Biochemist: The target is a DNA-binding helix-turn-helix protein from Leptospira.

Target sequence: MNGSKLNHFLDSKGFIDEELRLPDFATDLGLTTHQASYYLNRYLNMSFTDFLQFHRINEVKNMIRINANYYLLNIALECGFNSASSFHRACVKYTGKSPRDLRQELFLNEDSSNTILQKPKIQSDS

Starting minibinder: SEEERETREEYLEVKRRMEEAIAEYPDSEELLFMLLAFRSAYQMGQTPEEKRAVIARVAEKLEEILERLRKQ

This is the structural model for those sequences.
């Protein structure tokens, strides 16, 4: 397994698959399940569930910036959450804000980033 | 901001060094996972100061791993 395939998990947003389980993640990285869990704890101090939820919340933030008019629950489902309650808990845990407050904050920050002297730019971020 | 841009450049430099290390030791499971972990930990930082702390820790750990691999 070469490093470009492992790097691909984040680029391809492998974490949005709601059916993804630790053994699938480990196989994608060329690791045993025990190795994957070990390295997650050693380097990130996270369980596999925590790791997925963190990245899923980051993607929710990206989608809110792109699709300000979408319902938040639909955005969460697109990002791999399978219930409103798990989404709400993860959102508070990783941003300190409810999903609604997070959206309002991101909308206000987007407005403040558009200065009179700068051209707006549409881009996908990596 | 200038601080954010400089932090991003530091991140990319260490990421490049990790990719070079992986090319040299393509069977090192630890290096491969460490690249994933570095990218995740960098995103976890909420300020340039926090991100630079991640970069510094990872750069130090990379050298430790490489020293170990070179002895084998």
């Amino acid at each position: 397994m070469n490093g470009s395939k492992l790097n691909h998990f984040l680029d391809s947003k492998g974490f949005i698959d709601e059916e993804l389980r630790l053994p699938d993640f480990a196989t994608d990285l060329g690791l045993t399940t025990h190795q994957a869990s070990y390295y997650l704890n050693r380097y990130l101090n996270m369980s596999f569930t925590d790791f997925l939820q963190f990245h899923r919340i980051n993607e929710v933030k990206n989608m809110i910036r792109i699709n300000a008019n979408y319902y938040l629950l639909n955005i969460a489902l697109e990002c791999g959450f399978n219930s409103a309650s798990s989404f709400h808990r993860a959102c508070v845990k990783y941003t300190g804000k409810s999903p609604r407050d997070l959206r309002q904050e991101l909308f206000l920050n987007e407005d403040s980033s558009n200065t009179i002297l700068q051209k707006p730019k549409i881009q996908s971020d990596s | 901001s200038e601080e954010e841009r400089e932090t991003r450049e530091e991140y990319l430099e260490v990421k490049r060094r990790m990719e070079e290390a992986i090319a040299e030791y393509p069977d090192s499971e630890e290096l491969l996972f460490m690249l994933l972990a570095f990218r995740s930990a960098y995103q976890m930082g909420q300020t340039p100061e926090e991100k630079r702390a991640v970069i510094a820790r990872v750069a130090e750990k990379l050298e430790e791993i490489l020293e170990r691999l070179r002895k084998q």

Every effect on binding described here, like every structure, is computed rather than measured.

The first candidate carries M44W, in the binder's second helix. What happens?

Structural biologist: Binder M44 rests against target L44, M46 and F54. With tryptophan, the design ranks lower than the start. No reliable binding arrangement emerges, so I can only infer that the rigid ring suits this hydrophobic patch less well than flexible methionine.

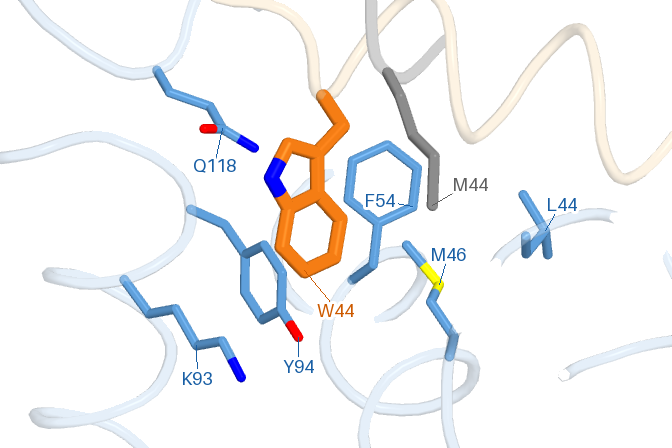
Binder M44W near target L44, M46 and F54, with the old side chain gray, the new one orange and target residues blue. The close-ups each come from a single predicted structure, whose polar contacts are dashed; the text follows the consensus of the predictions, so the two can differ.

Biochemist: What about S40L, a turn earlier?

Structural biologist: Binder S40 touches target L44 and hydrogen-bonds to target H55. Leucine is expected to reduce affinity. Its placement is uncertain, but it adds bulk and lacks the hydroxyl for that bond, and either could matter.

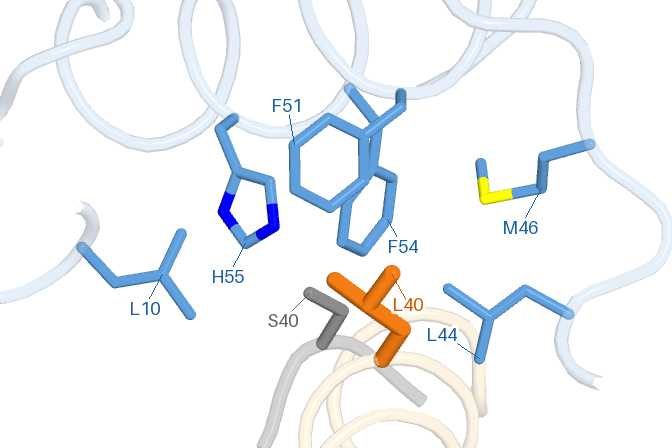
Binder S40L among target L44, F51, F54 and H55.

Biochemist: And Q46L, in the loop after that helix?

Structural biologist: Binder Q46 has no consistent contact with the target. This candidate comes out behind in the prediction, so we keep the starting design. The complex is not modelled with confidence, and the contacts offer no explanation.

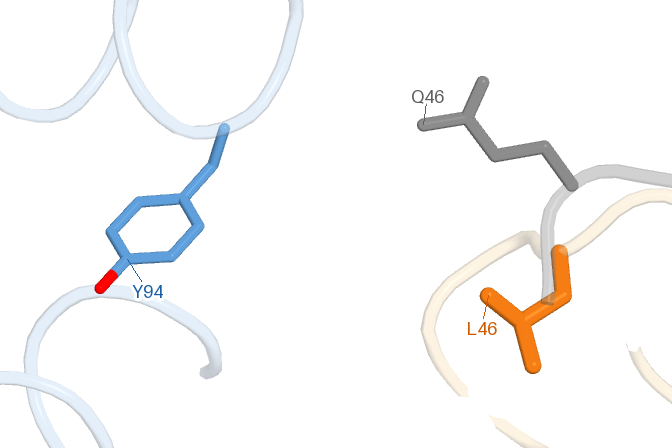
Binder Q46L, laid onto the earlier design's pose, with target Y94.

Biochemist: How does K61E fare, in the third helix?

Structural biologist: Binder K61 lies against target Y43, close to the positive charge of target R42. Glutamate is expected to enhance affinity, making this the best design so far. It keeps the Y43 contact and forms a salt bridge with R42, so the likely benefit is repulsion turned into attraction.

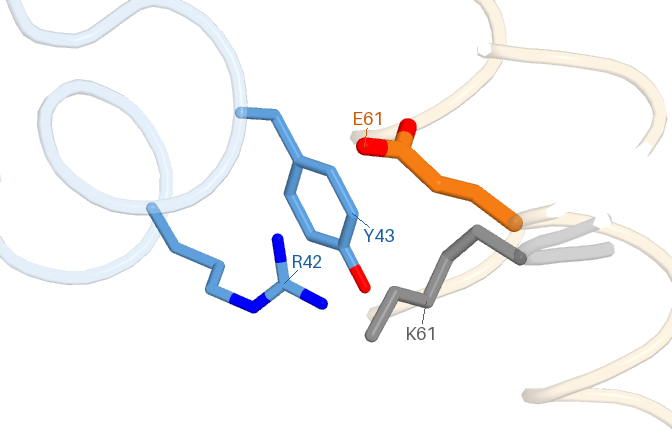
Binder K61E beside target R42 and Y43.

Biochemist: With K61E kept, what does S40T do?

Structural biologist: The serine, again, meets target L44 and H55. Threonine ranks higher and is carried forward. It preserves the hydrogen bond to H55 while nestling against target L44, F51, F54 and H55. Its extra methyl group probably fills space without sacrificing the hydroxyl, as leucine does.

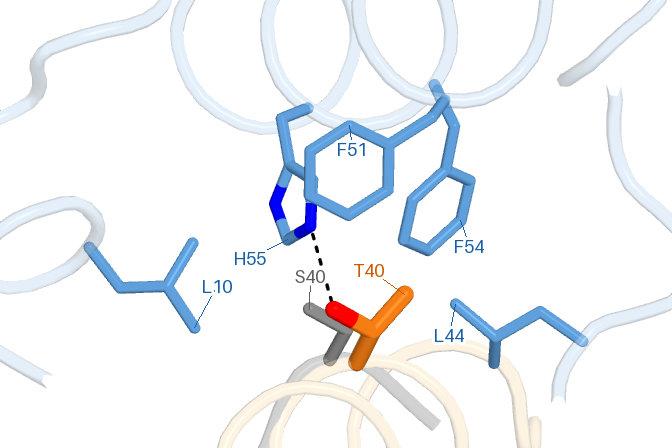
Binder S40T among target L44, F51, F54 and H55.

Biochemist: What about L36V, in the second helix?

Structural biologist: Binder L36 sits among target L10, F25 and F51. Valine falls far behind in the prediction. It touches target L6 and F51 but loses L10 and F25, suggesting that it is too short for this hydrophobic cluster.

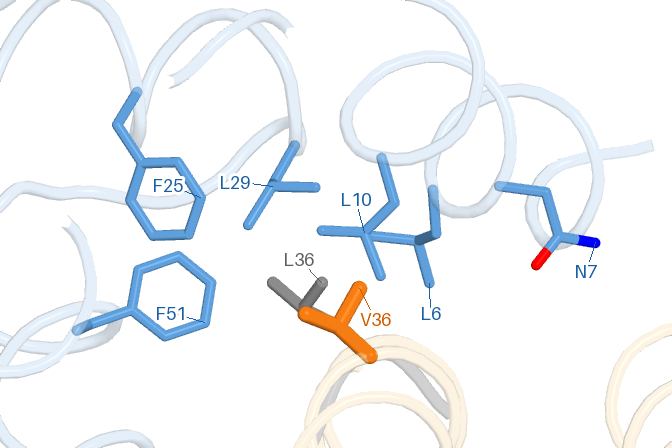
Binder L36V with target L6, L10, F25 and F51.

Biochemist: And R57V, in the third helix?

Structural biologist: Binder R57 only grazes target Y43. The candidate ranks lower. Valine makes no lasting contact with the target, so arginine's reach may be useful, though such a faint contact is thin evidence.

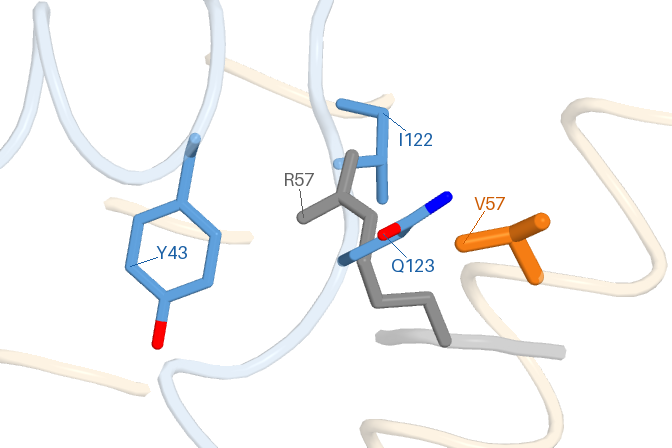
Binder R57V with target Y43, I122 and Q123.

Biochemist: What does I22T do in the first helix?

Structural biologist: Binder I22 brushes target G3. Threonine is expected to reduce affinity. It lightly touches target N2 and G3. Elsewhere, binder E19 gains a hydrogen bond to target N7, while binder Q43 loses its bond to target N58. That exchange does not clearly explain the result.

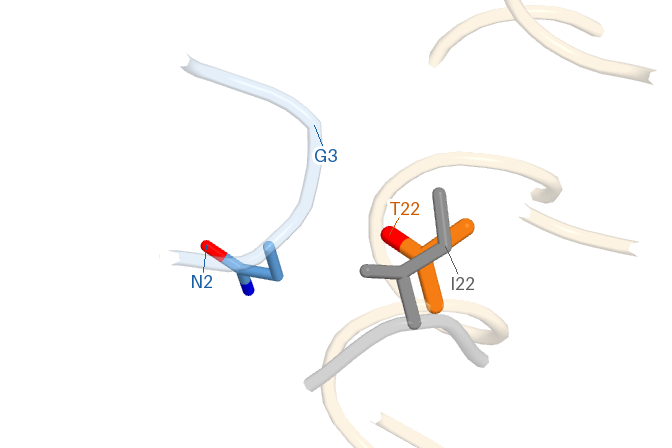
Binder I22T near target N2 and G3.

Biochemist: How about L35N, in the second helix?

Structural biologist: Binder L35 leans on target N7. Asparagine comes out behind in the prediction. It scarcely reaches N7, and the bond from binder Q43 to target N58 disappears here too. Leucine's packing seems more useful than a polar group, even beside a polar partner.

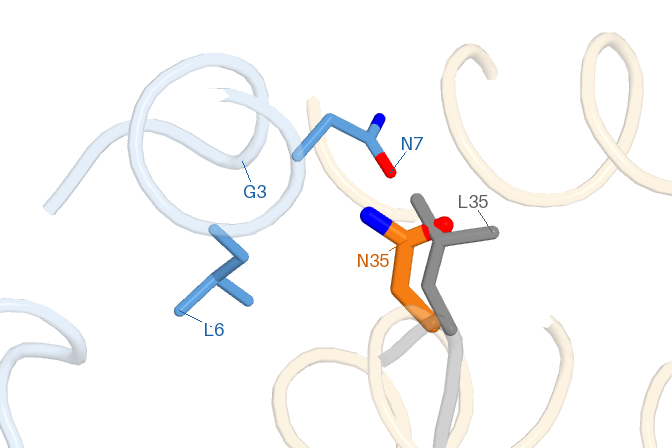
Binder L35N near target G3, L6 and N7.

Biochemist: And L36T?

Structural biologist: This replaces the leucine that meets target L10, F25 and F51. It ranks far lower, with no dependable model of the complex. Threonine is short and branched like valine, and polar besides, so both results point to a need for hydrophobic reach.

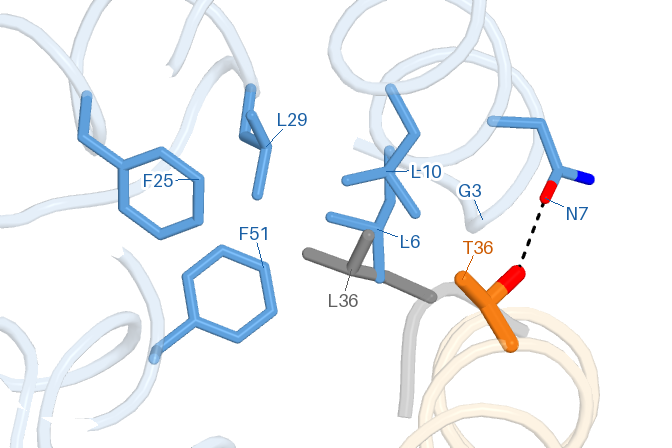
Binder L36T with target L10, F25 and F51.

Biochemist: What happens with L35S?

Structural biologist: The starting point is again binder L35 against target N7. Serine is expected to reduce affinity. It only skims target L6 and N7, and binder Q43 loses its bond to target N58. As with asparagine, a smaller polar residue probably leaves this edge loosely packed.

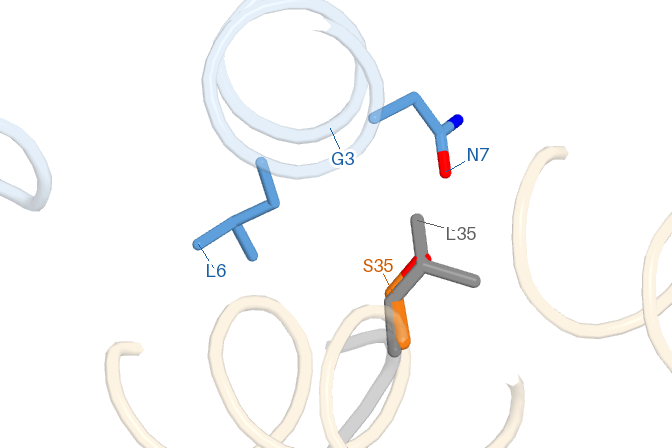
Binder L35S near target G3, L6 and N7.

Biochemist: What about F33V, on the same helix?

Structural biologist: Binder F33 fits among target F25, L31, Y39 and L40. The mutation is expected to reduce affinity sharply. Valine retains only Y39, presumably because it cannot span the pocket that the aromatic ring fills.

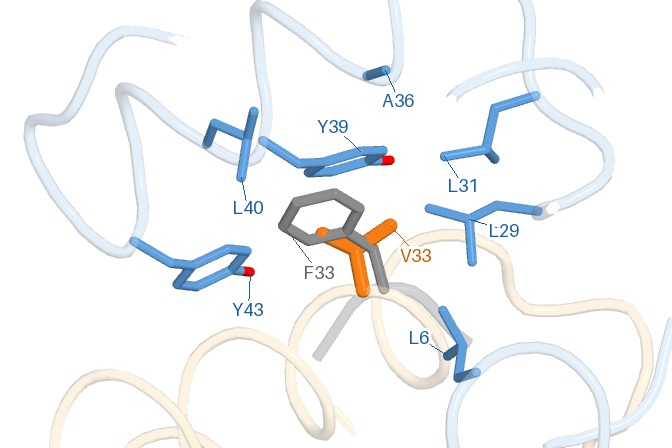
Binder F33V with target L31, Y39 and L40.

Biochemist: And R39Q, further along?

Structural biologist: Binder R39 forms a salt bridge with target D11, hydrogen-bonds to the backbone of target N7 and lies along target L10. Glutamine comes out far behind in the prediction. Its contacts cannot be assigned reliably, but a shorter, neutral side chain cannot make the salt bridge, which is a likely cost.

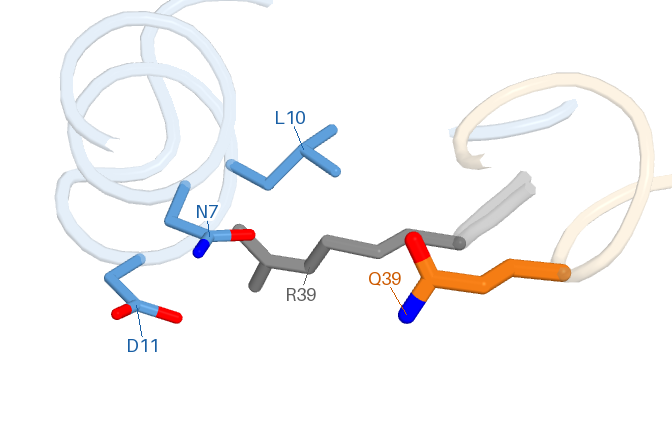
Binder R39Q with target N7, L10 and D11.

Biochemist: How does V58F fare, in the third helix?

Structural biologist: Binder V58 has no regular partner on the target. Phenylalanine ranks far higher, joining K61E and S40T in the best design so far. The ring reaches target Y43, and neighbouring binder R57 now hydrogen-bonds to the backbone of target R42 and Y43. The added aromatic packing may help seat this helix against the target.

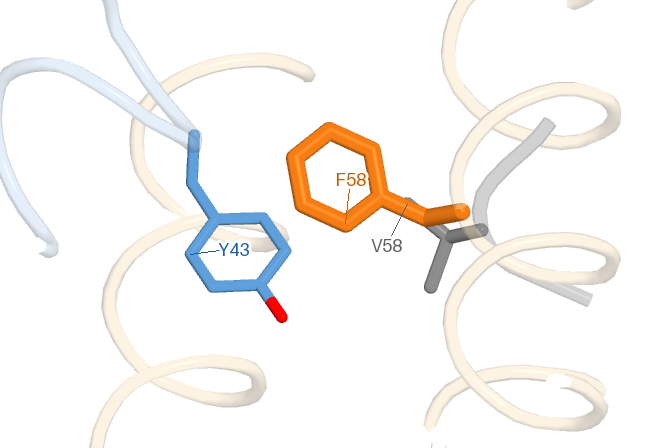
Binder V58F beside target Y43.

Biochemist: On that background, what does I22Q do?

Structural biologist: Here binder I22 makes a glancing contact with target L6. The candidate ranks lower. Glutamine brushes target G3 instead, a shift too faint to explain the result. Isoleucine might support the binder's own fold better than either polar replacement, but that is conjecture.

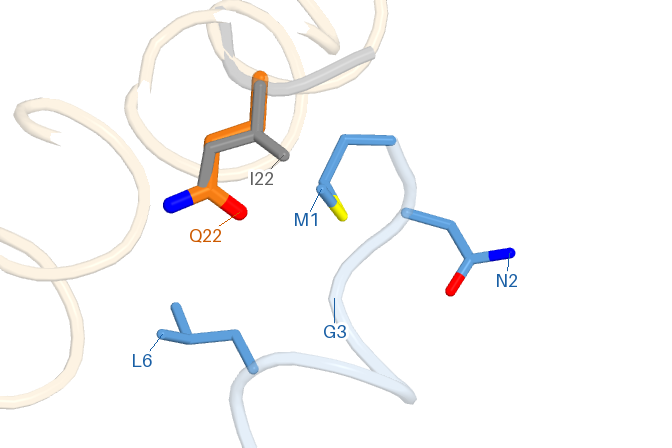
Binder I22Q near target G3 and L6.

Biochemist: And E30W, early in the second helix?

Structural biologist: Binder E30 lies against target Y39 and Y43 and hydrogen-bonds to the latter. Tryptophan is expected to reduce affinity greatly. It touches the same tyrosines and also bonds to Y43, so the contacts do not account for the drop. Added bulk or lost charge could be responsible.

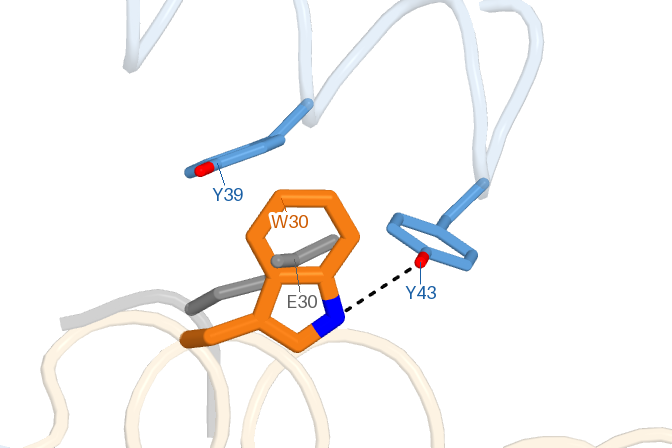
Binder E30W beside target Y39 and Y43.

Biochemist: Which design is best overall?

Structural biologist: The one carrying S40T/V58F/K61E, which ranks far higher than the start and has a confidently predicted interface.

Its sequence: SEEERETREEYLEVKRRMEEAIAEYPDSEELLFMLLAFRTAYQMGQTPEEKRAVIARFAEELEEILERLRKQ

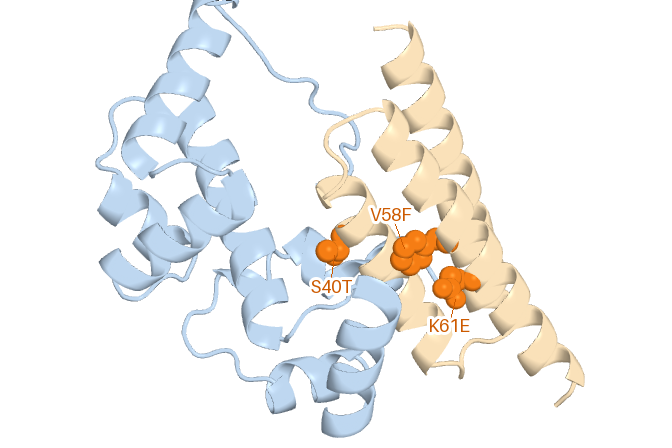
The whole complex, with the target pale blue, the binder pale orange and the S40T/V58F/K61E side chains as orange spheres.

Biochemist: So what does this target want from a binder?

Structural biologist: The predictions favor a second helix with substantial hydrophobic side chains at its centre: binder F33 for the pocket around target F25, L31 and L40, and binder L36 for target L10, F25 and F51. Further along, they favor positively charged binder R39 opposite target D11, flexible binder M44 by target M46 and F54, and threonine at binder position 40, which combines packing with a hydrogen bond to target H55.

Around target Y43, they favor an aromatic ring at binder position 58, with binder E30 and R57 retained, and a negative charge at binder position 61 facing target R42.

They disfavor shortening binder F33 or L36, swapping binder R39 for neutral glutamine, and placing tryptophan at binder position 30 or 44 or leucine at 40. Even peripheral sites deserve care: polar replacements for binder I22 and L35, and leucine for binder Q46, all come out behind in the prediction.